Designing a small helical binder for CcoH

A lone tyrosine is the only aromatic residue in this site on CcoH, a cytochrome cbb3 oxidase maturation protein from Flavobacteriaceae. Around it lie strands bearing leucines and prolines, loops carrying threonines and a serine, and a few acidic side chains. All structures and binding outcomes here are computational estimates, and none has been measured.

The target sequence: MVMVVTMLADKGFDHDMVTTEYYKKELLFQQEIDAEQNAKNLGEIKGMKTTTGWAIEFPESIKETEFKGTVSLYRPSDKQLDFDLPIVLSGKYLLIPDNRLTDGRWDILITGTVDGQPFKYKESIIY

The starting binder, 64 residues long: QNEEEKMLKILIKAAKRALKKIKRMMEEAKEEGDEERAERLEELYELYQDMLERPKAELEEASQ

Folding the sequences together gives this model.
């Protein structure tokens, strides 16, 4: 009785942490769903290859002053090339410089907020 | 031909404007004591400068 109670008390924190970790994961999943839906509601994001690099055109509904975020670029063929940049919109354009991009596939992730609302956008490209 | 040149000019303007914003954001990050953010923005500034060097040369060559 005493030894069993002692063992349960020692494991009580583990049970509480597992339960708390589950609720944290559920909240993060819901936040991602909301952020992706918010991005869909705001309009189409369009990208194009240019001599300067990859240019991403944000929809008119997103004002430059309302957006804060990070762009992450993942290179599936060589993860050492993965990088991210703070986003500095100039008008409706996000510019990803050519000198950081190799020809081939990149997975692009944009995360942040628009007027305080979560925003998440994903796109795979061939550069 | 003329449309590719127009797009290049638009993006050059956007990059130059972005450089000014990046510099202001660097100053703000330093005033807030966020040295890591200031370093990230300095790296971005240098990347945008390098990006601009190519379009200037290509724009001059593509003036026709």
């Amino acid at each position: 009785m005493v030894m069993v109670v002692t063992m349960l008390a020692d494991k009580g924190f583990d049970h509480d942490m597992v339960t708390t970790e589950y609720y944290k994961k559920e909240l993060l999943f819901q936040q991602e769903i909301d952020a992706e839906q918010n991005a869909k509601n705001l309009g189409e994001i369009k990208g194009m290859k240019t001599t300067t690099g990859w240019a991403i055109e944000f929809p008119e509904s997103i004002k430059e002053t309302e957006f804060k975020g990070t762009v992450s670029l993942y290179r599936p063929s060589d993860k050492q090339l993965d990088f991210d940049l703070p986003i500095v919109l100039s008008g409706k354009y996000l510019l990803i410089p050519d000198n950081r991009l190799t020809d081939g596939r990149w997975d692009i992730l944009i995360t942040g907020t628009v007027d305080g609302q979560p925003f998440k956008y994903k796109e795979s490209i061939i550069y | 031909q003329n449309e590719e040149e127009k797009m290049l000019k638009i993006l050059i303007k956007a990059a130059k404007r972005a450089l000014k914003k990046i510099k202001r954001m660097m100053e703000e990050a330093k005033e807030e004591g966020d040295e890591e953010r200031a370093e990230r923005l300095e790296e971005l500034y240098e990347l945008y400068q390098d990006m601009l060097e190519r379009p200037k040369a290509e724009l001059e060559e593509a003036s026709q």

The binder's first helix runs past the target's Thr50, Tyr93, Ser90 and Val88. Its second helix reaches from the target's Asp84 and Pro86 to Leu95, Pro97 and Thr52. Each candidate makes substitutions in the reference, the best binder so far, and is compared with it.

Where is L11I/L44V predicted to stand relative to the reference? Behind it. In the first helix, Leu11 packs against the target's Thr50, Ala55 and Tyr93, whereas isoleucine keeps only Thr50. In the second, shortening Leu44 to valine preserves contact with the target's Leu85 and Pro86 but gives up Val88. Both replacements branch close to the backbone and may lack leucine's reach.

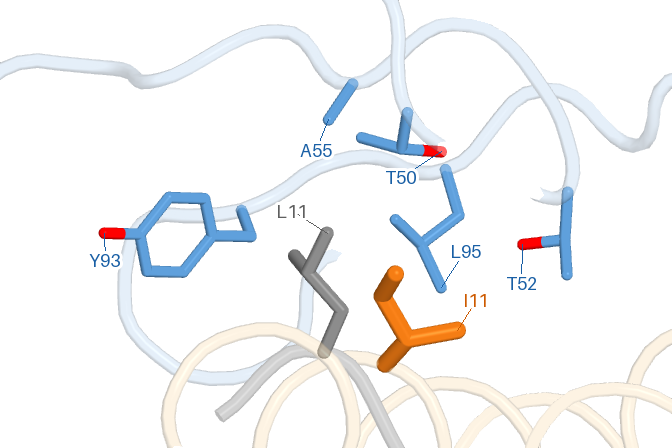
L11I beside the target's Thr50, Ala55 and Tyr93, with the old side chain in gray, the new one in orange and target residues in blue. Here and below, any dashes link polar atoms that lie close in one sampled model; the description keeps to bonds found in a majority of the models.

If Y48E/M51A goes into the binder, is the modelled complex more or less stable? Much less stable, with no reliable placement of the binder. In the reference, Tyr48 hydrogen-bonds to the backbone of the target's Leu95, and both it and Met51 rest against Leu95 and Pro97. A charged glutamate and a tiny alanine are probably poor cover for this nonpolar patch.

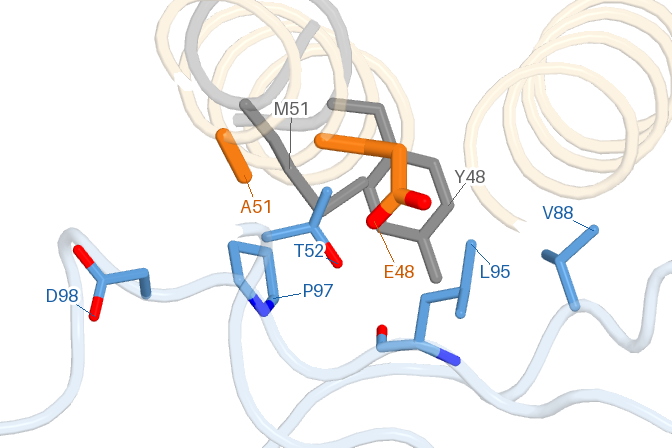
Y48E/M51A laid onto the reference pose, near the target's Thr52, Leu95 and Pro97.

What is the predicted impact of K21I/Y48N on the bound state? It is strongly destabilised, and no convincing arrangement emerges. The first helix's Lys21 forms a salt bridge with the target's Glu64, leans on Val88 and hydrogen-bonds to the Leu89 backbone. Isoleucine cannot supply those polar interactions, while asparagine at 48 lacks tyrosine's length and broad ring. Either loss could be responsible.

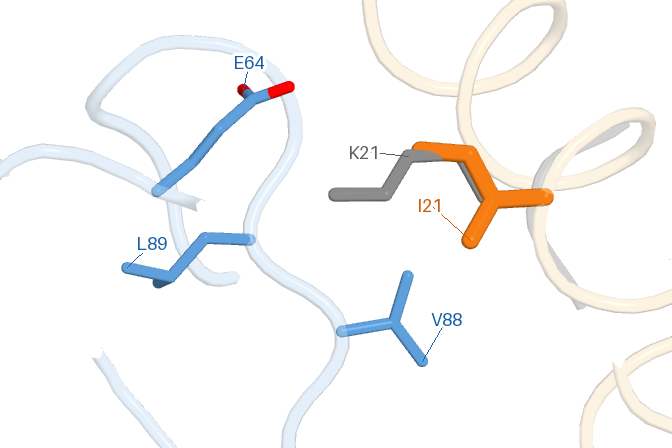
K21I with the target's Glu64, Val88 and Leu89.

Is K21Y/L41W computed to bind better than the reference, worse, or the same? Far worse. Tyrosine at 21 packs against the target's Pro86 and Val88 but loses lysine's links to Glu64 and Leu89. Tryptophan at 41, in the second helix, meets only the target's Pro86, as leucine does. The binder's Ile22 and Met25 leave Val88, suggesting that the extra bulk disturbs the fit.

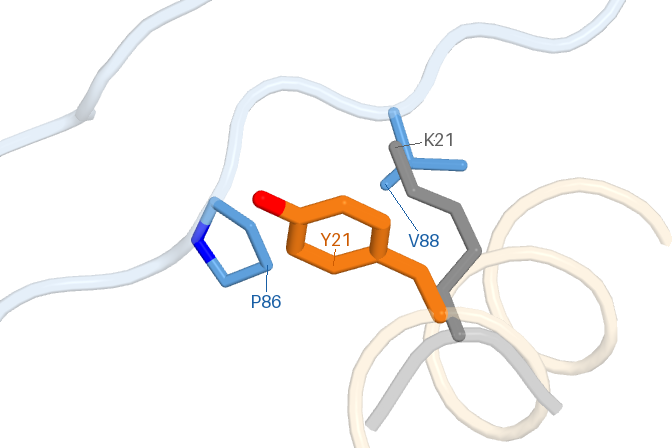
K21Y near the target's Pro86 and Val88, with the old binder laid onto the new pose.

Does A14V/L44I show enhanced predicted affinity? No, it is comparable. Ala14, in the first helix, makes a backbone hydrogen bond to the target's Ser90. Valine trades this for packing against Ser90, Tyr93, Leu94 and Leu95. Meanwhile the binder shifts, and isoleucine at 44 holds only the target's Leu85. Gains and losses may cancel, and the reference stays.

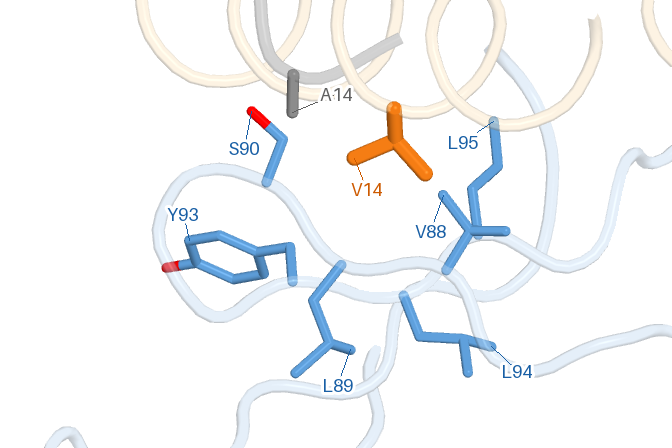
A14V among the target's Ser90, Tyr93, Leu94 and Leu95.

Is R37L/Y48R expected to reduce binding? Yes, sharply, leaving the binder's position uncertain. Arg37, in the second helix, has no lasting contact to lose, so suspicion falls on Tyr48. Arginine is long and donates hydrogen bonds, but its charged tip seems a poor stand-in for a ring against the target's Leu95 and Pro97.

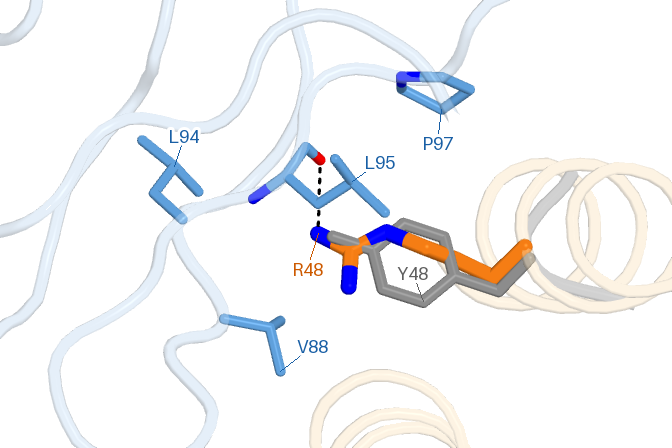
Y48R beside the target's Leu95 and Pro97.

Where do the predictions place R17E/R40N? Behind the reference. The first helix's Arg17 pairs with the target's Glu64, and the second helix's Arg40 forms a salt bridge and a backbone-directed hydrogen bond with Asp84. Glutamate at 17 merely grazes the target's Ser90, and asparagine at 40 scarcely reaches Pro86. Lost charge pairing is a plausible cause, though the positions need not matter equally.

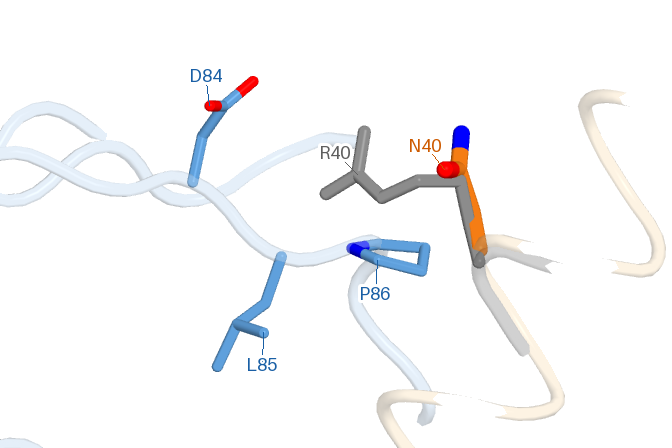
R40N with the target's Asp84, Leu85 and Pro86.

With A14I/M25Q, is the computed complex more or less stable? More stable, and this candidate becomes the reference. Isoleucine at 14 keeps the backbone hydrogen bond to the target's Ser90 and adds packing on Tyr93 and Leu95, while the binder's Ile10 and Leu11 relinquish Tyr93. Glutamine at 25, in the first helix, only brushes the target's Val88, where methionine packs. Filling space at 14 looks the likelier benefit, but it is not tested alone.

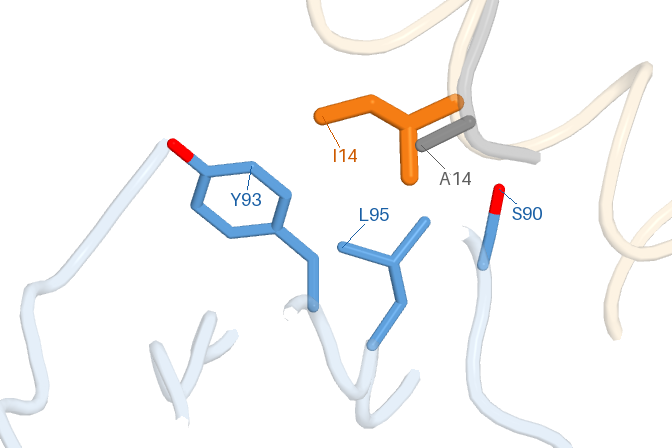
A14I with the target's Ser90, Tyr93 and Leu95.

How does Q1D/P55N affect the modelled bound state? It stabilises it, and both substitutions join A14I/M25Q in the reference. Neither residue at the binder's tip, position 1, contacts the target steadily. In the second helix, Pro55 simply rests on the target's Thr52, whereas asparagine also hydrogen-bonds to Thr51 and Thr52. The binder's Leu8 and Arg54 gain packing on this loop too. An amide plausibly suits these polar threonines, although Q1D may contribute.

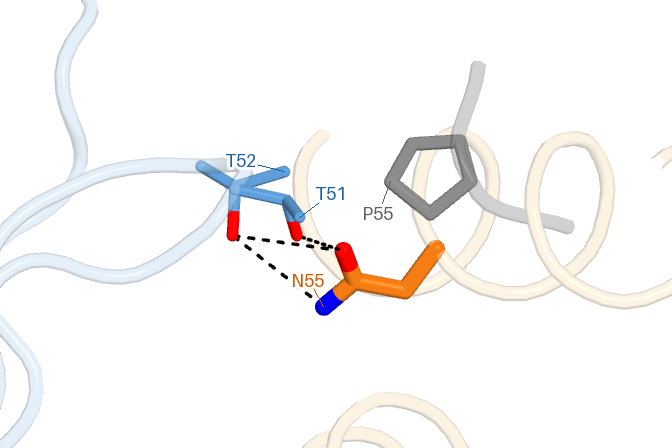
P55N beside the target's Thr51 and Thr52.

Is K21A/I22E predicted to be better, worse, or the same? Much worse, with no dependable bound structure. These first-helix neighbours both pack against the target's Val88 in the reference, and Lys21 still bonds to the Leu89 backbone. Alanine cannot make that side-chain bond, and glutamate would bring a charge beside a nonpolar valine.

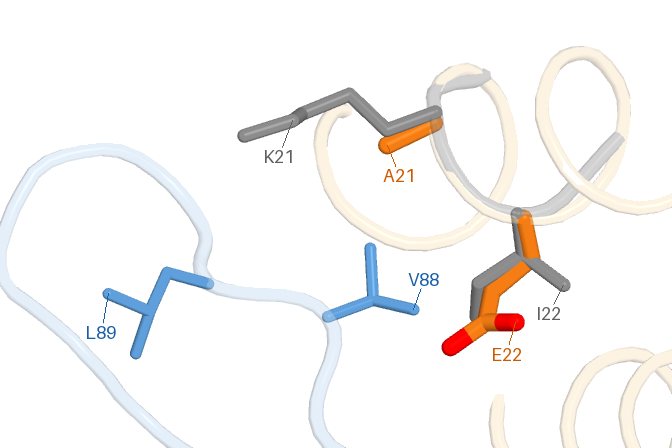
K21A/I22E laid onto the reference pose, near the target's Val88 and Leu89.

Does A18L/K21N have enhanced computed affinity? No, it is diminished. Ala18, in the first helix, lightly touches the target's Val88 and Ser90, and leucine packs against both. Asparagine at 21 hydrogen-bonds to the target's Glu64 and the Leu89 backbone but leaves Val88. Farther away, the binder's Leu8 and Asn55 lose their hold on the target's Thr51, so the new local contacts may come at a distant cost.

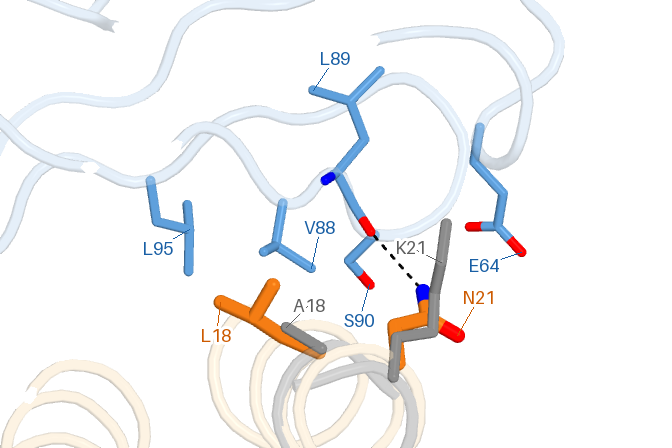
A18L/K21N with the target's Glu64, Val88, Leu89 and Ser90.

Does L11M/E39R reduce predicted binding? Yes, it does. Methionine at 11 keeps leucine's contact with the target's Thr50 and adds Leu95, and the binder's Met7 also settles against Thr50. Position 39, in the second helix, makes no steady contact with either charge. These contacts do not explain the decline.

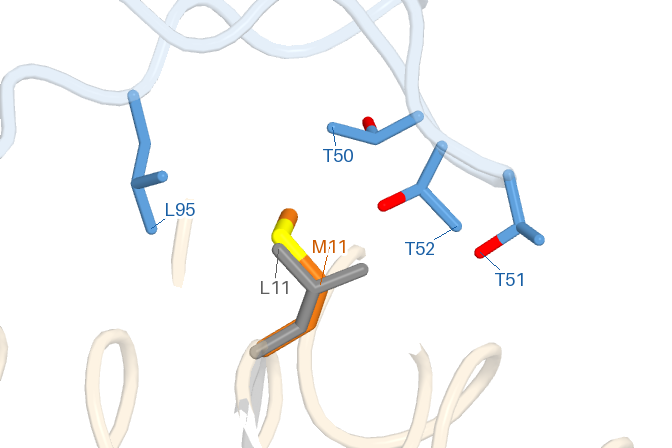
L11M near the target's Thr50 and Leu95.

Where is A18L/E42Q expected to stand? Far behind the reference. Leucine at 18 presses against the target's Val88, Leu89 and Ser90, while position 42, in the second helix, stays clear before and after. The binder's Ile14 loses its hydrogen bond to Ser90, and its Met51 leaves Pro97. The larger side chain may act as a wedge where alanine lets the helix lie close.

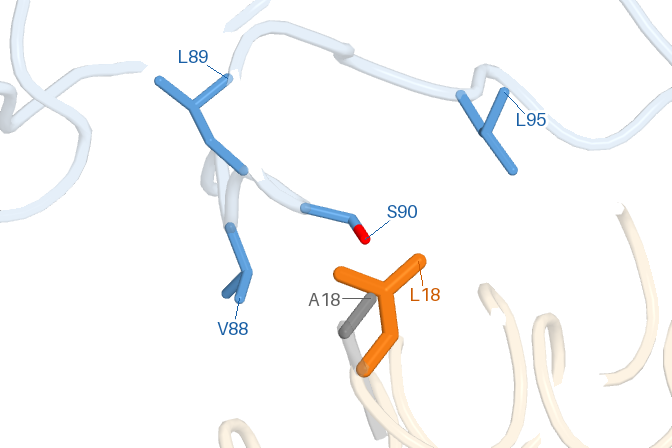
A18L against the target's Val88, Leu89 and Ser90.

If Q25M/R40E goes in, is the predicted complex more or less stable? Less stable. Methionine at 25 regains packing on the target's Val88. Glutamate at 40 keeps contact with the target's Pro86 but loses arginine's bonds to Asp84. The binder's Leu41 also comes away from Pro86, and its Leu44 from Val88. Either the lost bonds or the looser packing could account for this.

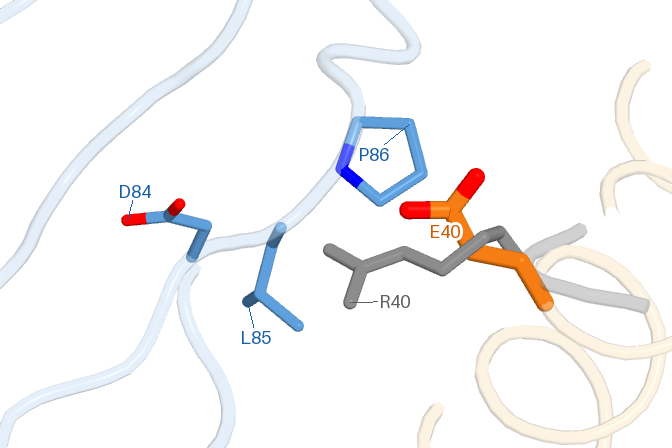
R40E beside the target's Asp84, Leu85 and Pro86.

What does R40E/Y45H do to the computed bound state? It leaves it about unaltered, and the reference stays. Glutamate at 40 again gives up the target's Asp84 and only skims Pro86. Position 45, in the second helix, has no steady contact as tyrosine or histidine. Unless histidine compensates indirectly, the Arg40 salt bridge is dispensable, which shifts suspicion in earlier candidates toward R17E and Q25M.

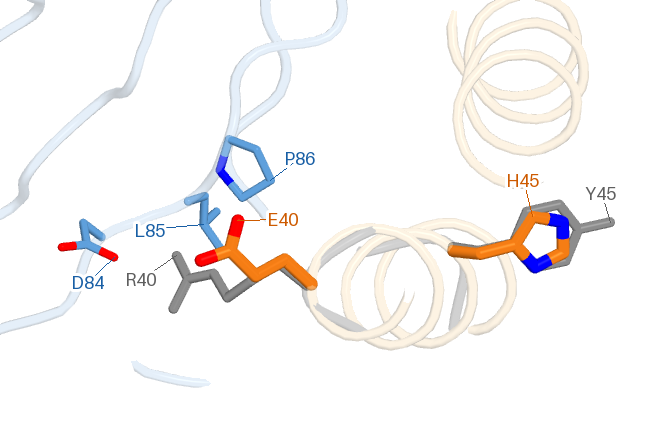
R40E/Y45H, with the target's Asp84, Leu85 and Pro86 drawn.

Is Q25N/M51L modelled as better, worse, or the same? Far worse. Asparagine at 25 loses glutamine's faint contact with the target's Val88. Leucine at 51 keeps the target's Thr52 and Pro97 but misses Leu95. The binder shifts, pulling its Leu44 off Pro86 and Val88 and its Leu8 off Thr51. Methionine's long, flexible chain may fit this spot better, though Q25N could share the blame.

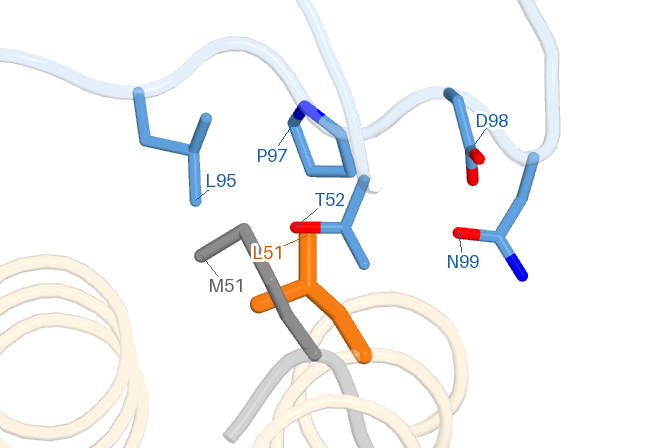
M51L among the target's Thr52, Leu95 and Pro97.

Is affinity predicted to be enhanced by M7Y/A18L? No, it is greatly diminished. Met7, in the first helix, just brushes the target's Met48 and Thr50, and tyrosine there finds no steady partner. Leucine at 18 again packs on the target's Val88 and Ser90, while the binder's Ile14 loses both Ser90 and Tyr93. Crowding at 18 would fit this recurring pattern.

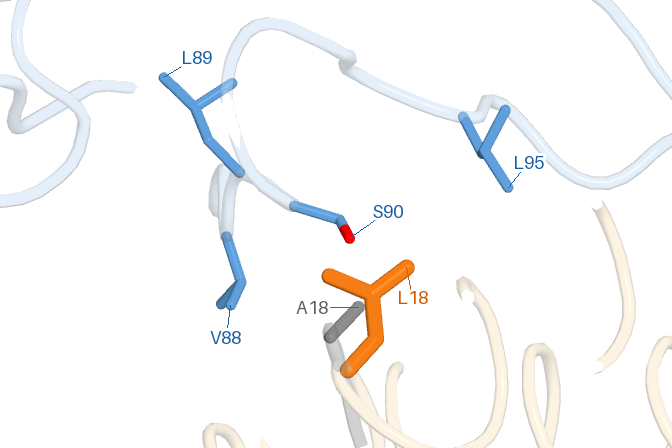
A18L near the target's Val88 and Ser90.

Does L8M/A18K reduce modelled binding? Yes, severely, and no trustworthy placement is found. Leu8, in the first helix, packs on the target's Thr51 in the reference, and methionine is a chemically mild replacement. Lysine at 18 brings both length and charge to the apparently tight space by the target's Val88 and Ser90, making it the likelier cause.

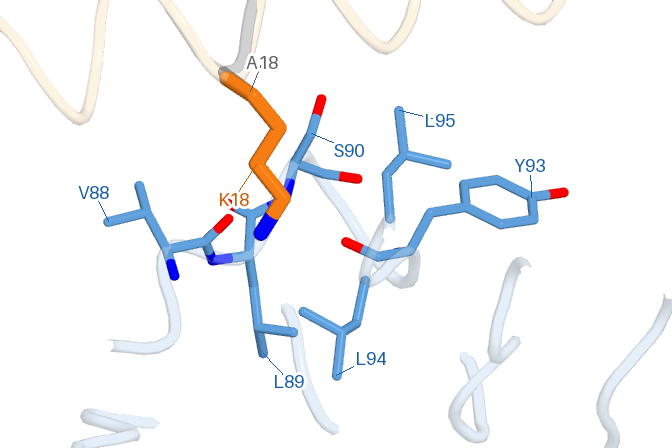
A18K laid onto the reference pose, near the target's Val88, Leu89 and Ser90.

The best design overall carries Q1D/A14I/M25Q/P55N. It is predicted to bind far better than the starting binder, with a confidently modelled interface.

Its sequence: DNEEEKMLKILIKIAKRALKKIKRQMEEAKEEGDEERAERLEELYELYQDMLERNKAELEEASQ

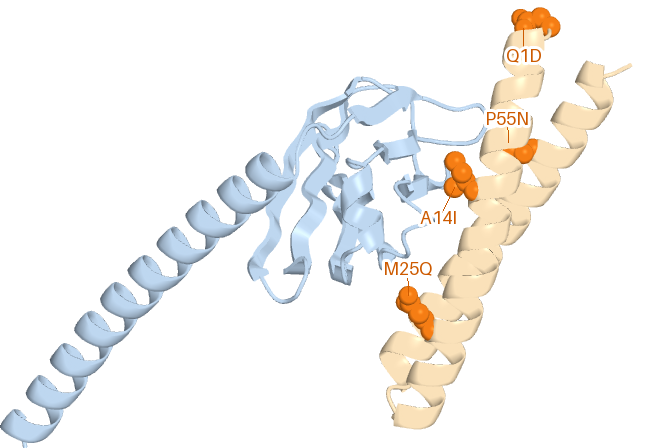
The whole final complex, with the target in pale blue, the binder in pale orange and side chains that differ from the start as orange spheres.

What does this target want from a binder? Since substitutions come in pairs, individual preferences remain inferences. The predictions favor nonpolar cover for the target's Tyr93, Leu95 and Pro97, supplied by the binder's Ile14, Tyr48 and Met51, with the tyrosine also bonding to the Leu95 backbone. At the target's threonine loop, they favor Leu11 for packing and Asn55 for hydrogen bonds. Near the target's Val88, they favor a small residue at 18, nonpolar Ile22 and Leu44, and Lys21, which combines packing with a hydrogen bond to the Leu89 backbone. Glutamine serves at binder position 25, and Arg40 appears replaceable despite its salt bridge.

The predictions argue against bulk at binder position 18, charged or short replacements for Tyr48, shortening Met51, and removing the hydrogen-bond donor reach of Lys21. Added contact is favored only when it leaves the rest of the interface well seated.